# A nanobody against the strand and loops of a carbohydrate-binding protein

The surface this nanobody covers on its target, a carbohydrate-binding protein, combines an exposed β-strand with neighbouring loops that present aromatic rings, prolines and backbone polar groups.

Target sequence: MSHYRSNYALVEFGELLADREGALDVPWATFAGDESTEQTFEVPVDGAVDGYVTVQALDVDAYGHEILVNGDPLSGFDIPPASGWQSWMDVMTGATLHEGENTIQVRRDTDSRDAFVVGTVRVNWREPVA

Starting nanobody: QVQLVESGGGLVQAGGTLKLSCAASGSTFGIKHKAWYRQAPGKQRELVASINKNGKTHYADSVKGRFTISKDNAENTLYLRMNSLKPEDTAVYYCKAFLPISDISLAYWGQGTQVTVSS

Backbone model:
Amino acid sequence: MSHYRSNYALVEFGELLADREGALDVPWATFAGDESTEQTFEVPVDGAVDGYVTVQALDVDAYGHEILVNGDPLSGFDIPPASGWQSWMDVMTGATLHEGENTIQVRRDTDSRDAFVVGTVRVNWREPVA
Amino acid sequence: QVQLVESGGGLVQAGGTLKLSCAASGSTFGIKHKAWYRQAPGKQRELVASINKNGKTHYADSVKGRFTISKDNAENTLYLRMNSLKPEDTAVYYCKAFLPISDISLAYWGQGTQVTVSS
């Protein structure tokens, strides 16, 4: 029987997702448009399970934005509208982690006019111990 | 720790009505957002309706005017009244709640209840 350990990756975006630069008064954030940069993180071993994600977001006003892991939108993780900074944690459903380089990206719902900042994202999982 | 238990699913003819319930138990203080999701076979889980702590609601376009989300804070229960049901509403329906733990709002999910709408 394999033993499992907890592991994590921390990803800092600091990016404004909006249809125009200056949509929010956030001069400290980098304007990204409809999609954040595609950030990478390392998973050191095969067989990662029990993934979950914490997303820090500022001033979300509409549903429909997507969190993508390895290009796959997470299922059921809709960032709720709320004013101010909020941190939302949910299980990672609809995406799979693999050994080596993984990606994470946030995509704005272009059917909305919402503007928000994605801050820090943490990805957690459990992995086999050799 | 919070547990969510859905009930009220079943088989209903098209055009019919069902009322789903989601009872929350455990340490439920501070629940911020509650929602119903559904998942049809072979499809991704999709948001159906949500309600925040202030009573503000949101509905998916496919259910607007037919479904009503409501809550009873005294009983820690979330409801979804589903009118004018269609075969395409057939799915497992899940209750979801966000509960703040310090500065992080953590999602909790129920086990789901089956709704089947016959033509």

Residues are numbered sequentially along each chain, without an antibody numbering scheme. All structures and outcomes here are computed predictions, and none has been tested experimentally.

The binder's CDR3 runs alongside the target strand Q86–D90 and pairs with its backbone. CDR1 reaches target P80, CDR2 meets target Y63, and framework residues hydrogen-bond to the target loop S75–D78. Each mutant is made from, and compared with, the best design so far, called the parent.

## The Y63 contact and the strand around W88

With S50Y+F98Y, predicted binding is weaker. In CDR2, Y50 trades serine's hydrogen bond to target Y63 for packing against Y63 and P81. In CDR3, Y98 still lies against target P80 and W88, while framework Y37 loses its packing on target D78. The lost hydrogen bond may matter, but this mutant cannot separate the two mutations.

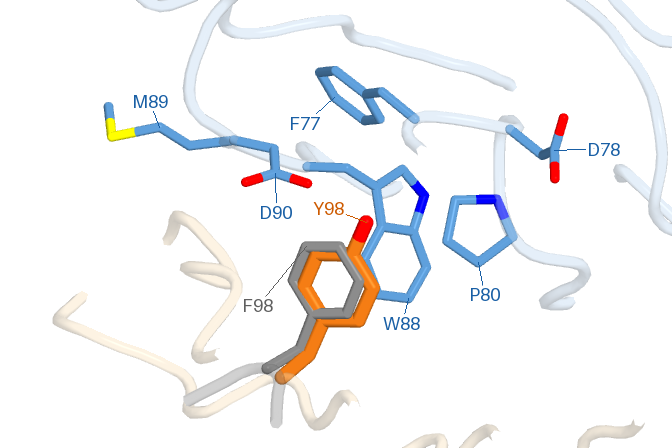
F98Y near target P80 and W88, with the old side chain in gray, the new one in orange and target residues in blue. Throughout, dashed lines are the polar contacts of just the one model drawn; a bond that most other predictions lack is treated as absent in the text.

S50D+S105R is expected to be a much weaker binder, and has no reliable placement on the target. In the parent, S50 bonds to target Y63, and S105 in CDR3 pairs with the backbone of target S87 and M89 while touching W88. Both small side chains become charged, and either could be hard to accommodate.

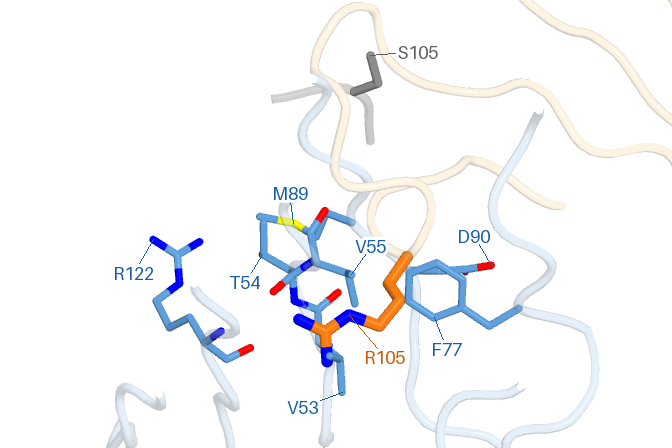
S105R, superimposed on the parent's pose, with target T54, F77, M89 and R122.

The modelled interaction gets stronger with S105N. Asparagine keeps the backbone pairing and the contact with target W88, and adds hydrogen bonds to target Q86 and the backbone of S87. Binder K32 gives up its bond to Q86, and binder I104 its packing on S87. The amide reaches farther than a serine hydroxyl and probably secures the paired strands enough to outweigh these losses. This mutant becomes the parent.

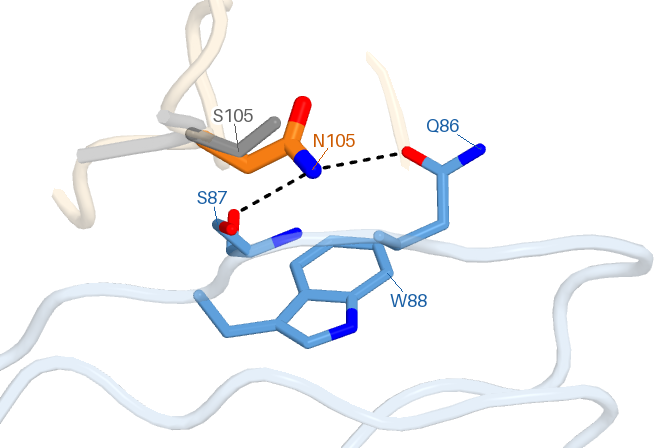
S105N beside target Q86, S87 and W88.

## The P80–W88 patch

H33L+F98Y underperforms the new parent in silico by a wide margin. H33, in CDR1, rests against target P80 and W88 in the parent, whereas leucine finds no lasting contact. Y98 retains the packing of phenylalanine, and binder S50 loses its hydrogen bond to target Y63.

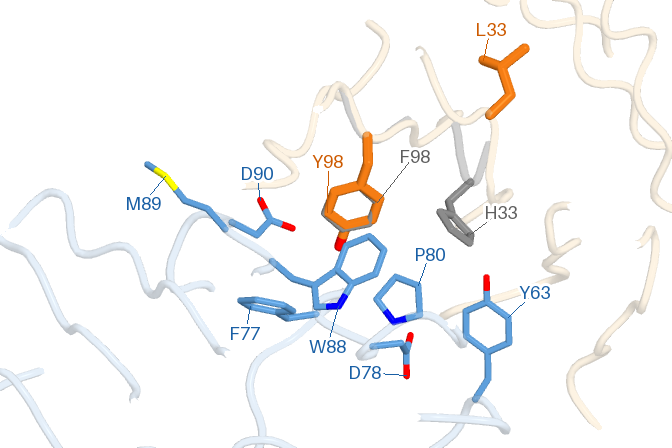
H33L+F98Y with target Y63, P80 and W88.

F98Y alone leaves predicted binding about the same, and the parent keeps F98. Either ring covers target P80 and W88, and the hydroxyl adds no evident interaction. This suggests that S50Y and H33L account for the losses in the earlier pairs.

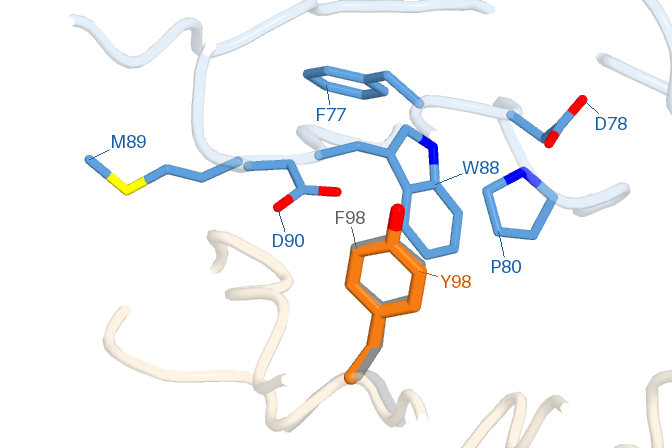
F98Y among target D78, P80, W88 and D90.

H33L alone makes predicted binding much weaker, leaving no well-defined complex. Leucine is hydrophobic, but its branched shape seems a poor substitute for a flat imidazole against the rings of target P80 and W88.

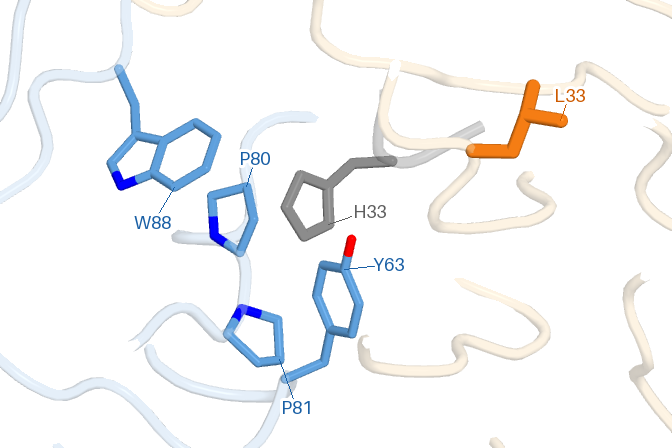
H33L near target Y63, P80, P81 and W88.

For H33L+A107P, the modelled interaction gets far weaker. L33 again lacks a stable partner. In CDR3, P107 touches target M89 and D90 but loses alanine's backbone hydrogen bonding to M89, as expected of a residue without an amide hydrogen. New contacts form around target Y63 and P81, while the framework loses contacts with target P73, G76 and D78. Because H33L is so costly alone, proline's share is uncertain.

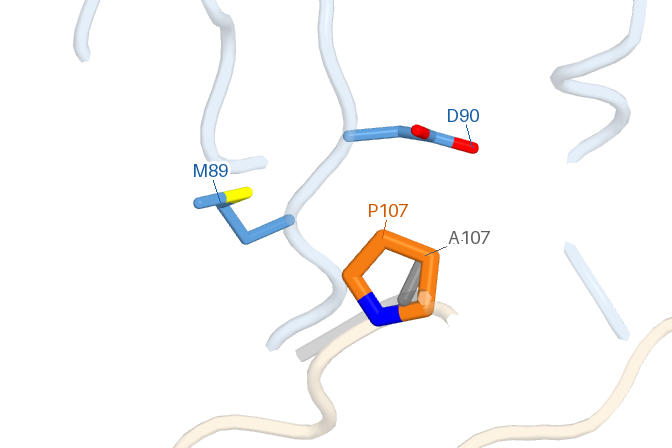
A107P beside target M89 and D90.

## From Y63 across to M89 and D90

S50D+L106F performs about as well as the parent in silico and is not carried forward. Aspartate preserves the hydrogen bond and packing with target Y63, and F106 in CDR3 lies on target M89 as leucine does. Binder K32 regains its bond to target Q86, and the framework adds packing on target S75 and D90, but binder I104 leaves M89. Tolerance of aspartate here points to arginine as the likelier problem in S50D+S105R.

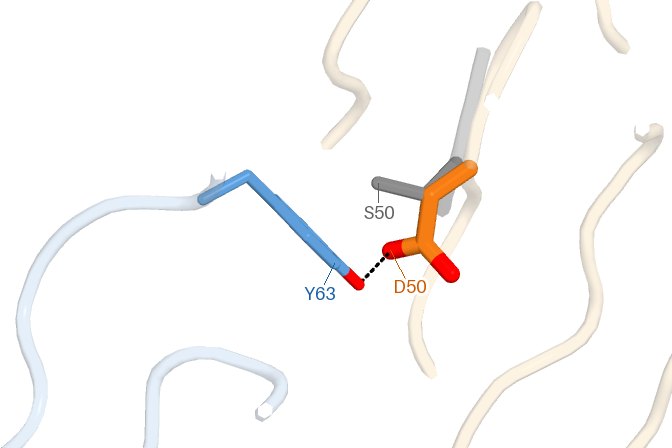
S50D next to target Y63.

Predicted binding is far weaker with F98D, and the binder's position becomes uncertain. The mutation replaces the ring covering target P80 and W88 with a short carboxylate. This probably both removes packing and puts a charge where little can compensate for its loss of water.

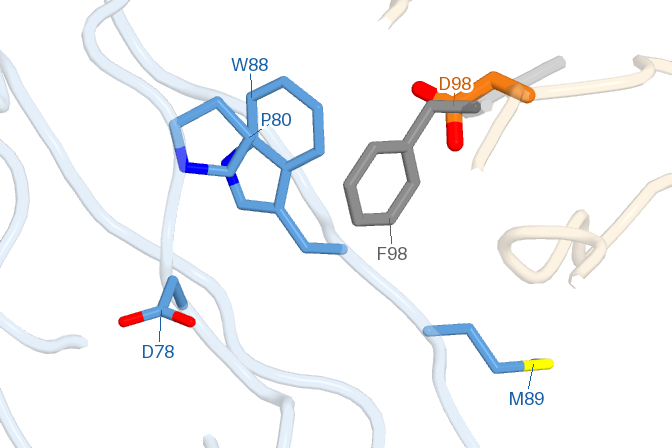
F98D, overlaid on the parent's pose, with target D78, P80, W88 and M89.

A107V is expected to be a much weaker binder, with no dependable bound arrangement. The parent's alanine sits against target D90 while its backbone bonds to M89. Valine's extra methyl groups branch close to the main chain and may hold the strands too far apart to pair.

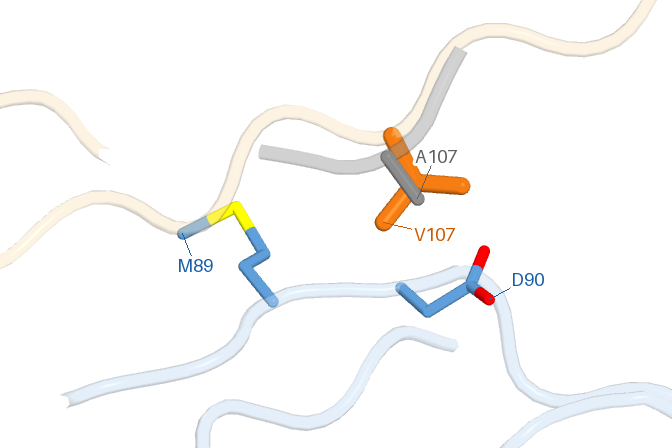
A107V, placed in the parent's pose, beside target M89 and D90.

S50L+A107V greatly underperforms in silico and yields no convincing complex. Leucine cannot supply serine's side-chain hydrogen bond to target Y63. However, A107V alone is enough for a loss of this size, so the mutant says little about position 50.

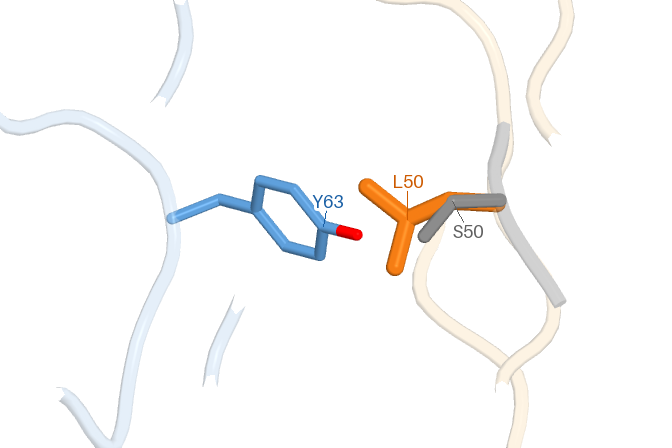
S50L, superimposed on the parent's pose, next to target Y63.

With L106Y+A107T, the modelled interaction gets much weaker, and the contacts with target M89 and D90 can no longer be assigned. An aromatic ring at binder position 106 is tolerated in S50D+L106F, so suspicion falls on threonine, which branches at the β-carbon just as valine does. An effect of the tyrosine cannot be excluded.

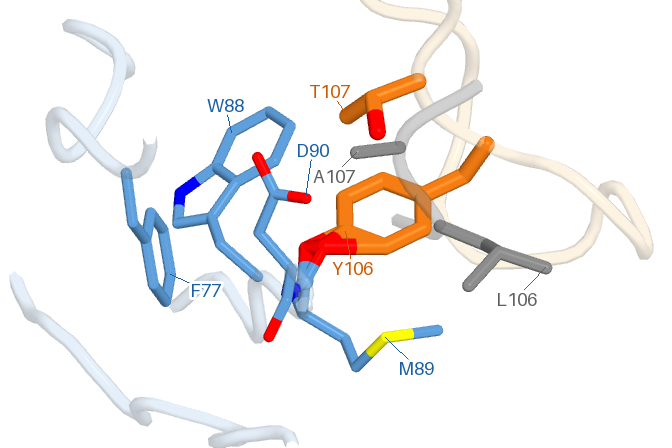
L106Y+A107T with target F77, W88, M89 and D90.

## Around S87 and the aromatic contacts

I104T leaves predicted binding essentially unchanged, and the parent retains isoleucine. This CDR3 residue exchanges packing on target M89 for packing and a hydrogen bond with S87. The polar gain appears to roughly balance the nonpolar loss.

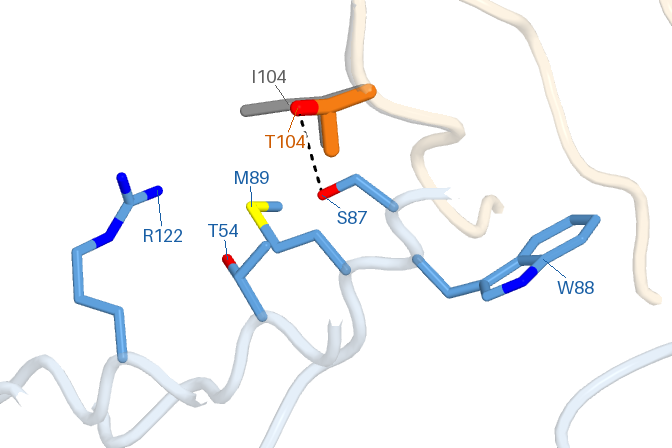
I104T among target T54, S87 and M89.

D103S+N105T is expected to be a far weaker binder, and no bound pose is well supported. In the parent's CDR3, D103 only grazes target S87, whereas N105 bonds to Q86 and the strand backbone. Replacing that amide with a shorter, branched side chain is the more plausible cause, although neither mutation is tested alone.

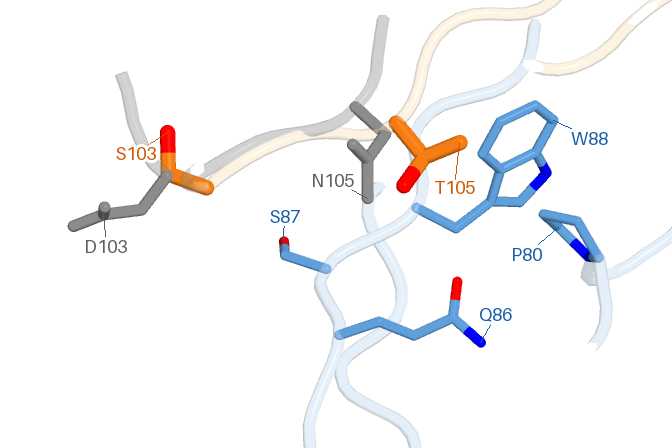
D103S+N105T near target Q86, S87 and W88.

H58Y+I104V outperforms the parent in silico, and both mutations are carried forward. In CDR2, Y58 contacts target Y63 as histidine does, perhaps with a broader aromatic surface. V104 keeps the contact with target M89 and adds packing on S87, suggesting that the smaller side chain settles better against the strand. The gain could come from either mutation or both.

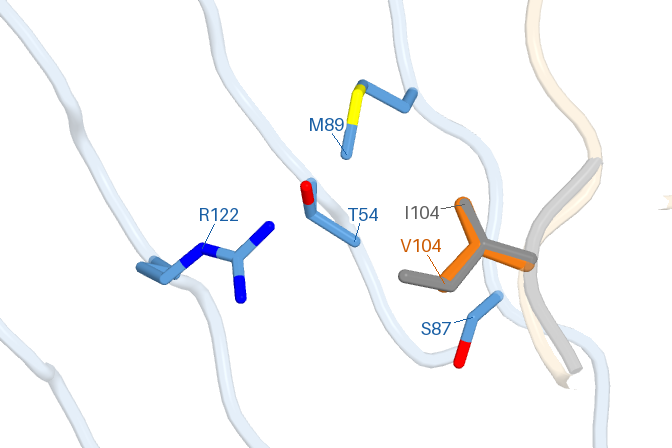
I104V with target T54, S87, M89 and R122.

Against this parent, F98L+N105S makes predicted binding much weaker, with no trustworthy placement of the binder. Serine removes the amide that bonds to target Q86 and S87, and leucine removes the ring over P80 and W88. Since the starting design forms a modelled complex with S105, F98L probably contributes, but the effects are not separated.

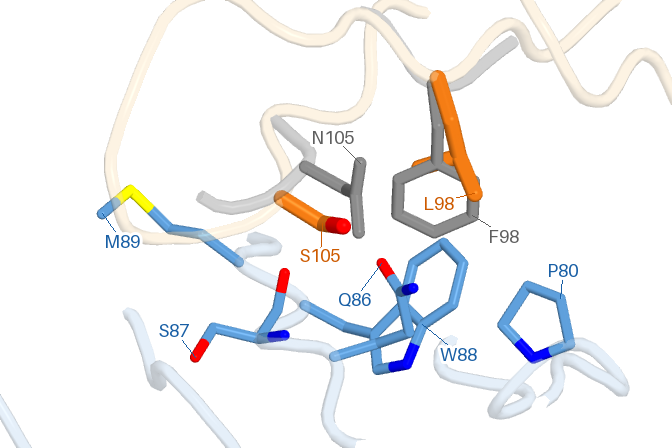
F98L+N105S, overlaid on the parent's pose, with target P80, Q86, S87 and W88.

## The interface as a whole

The best design carries H58Y+I104V+S105N. Its predicted binding is far stronger than that of the starting nanobody, and its interface is modelled with confidence.

Final nanobody: QVQLVESGGGLVQAGGTLKLSCAASGSTFGIKHKAWYRQAPGKQRELVASINKNGKTYYADSVKGRFTISKDNAENTLYLRMNSLKPEDTAVYYCKAFLPISDVNLAYWGQGTQVTVSS

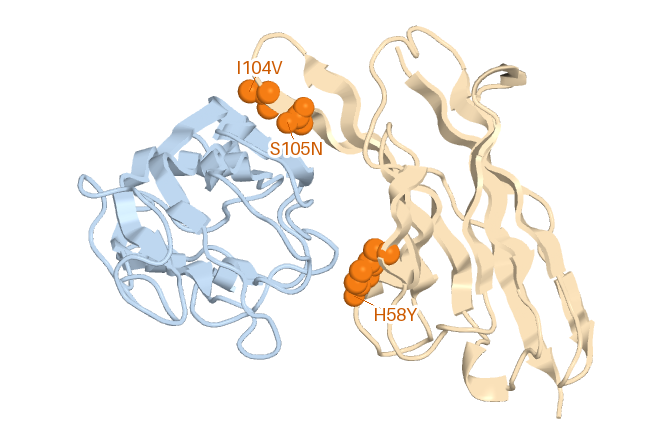
The final complex, with the target in pale blue, the binder in pale orange and the side chains of H58Y+I104V+S105N as orange spheres.

The predictions favor a CDR3 that pairs closely with the target backbone at S87 and M89. Binder position 105 does best with asparagine, whose amide adds hydrogen bonds, and position 107 with a small alanine. Their neighbours are more permissive: valine, isoleucine or threonine fits at 104, and leucine or apparently phenylalanine at 106.

Over target P80 and W88, the predictions favor flat rings, with histidine at binder position 33 and phenylalanine or tyrosine at 98. Target Y63 appears to suit a small hydrogen-bonding residue at 50 and an aromatic one at 58. Binder Y37, R45, K96 and W109 supply polar contacts to the target's S75–D78 loop and D90, including a salt bridge from K96 to D90, though no mutant tests them.

The clearest changes to avoid are leucine at 33, aspartate at 98 and valine at 107. Paired mutations also cast doubt on tyrosine at 50, leucine at 98, arginine or threonine at 105, and proline or threonine at 107.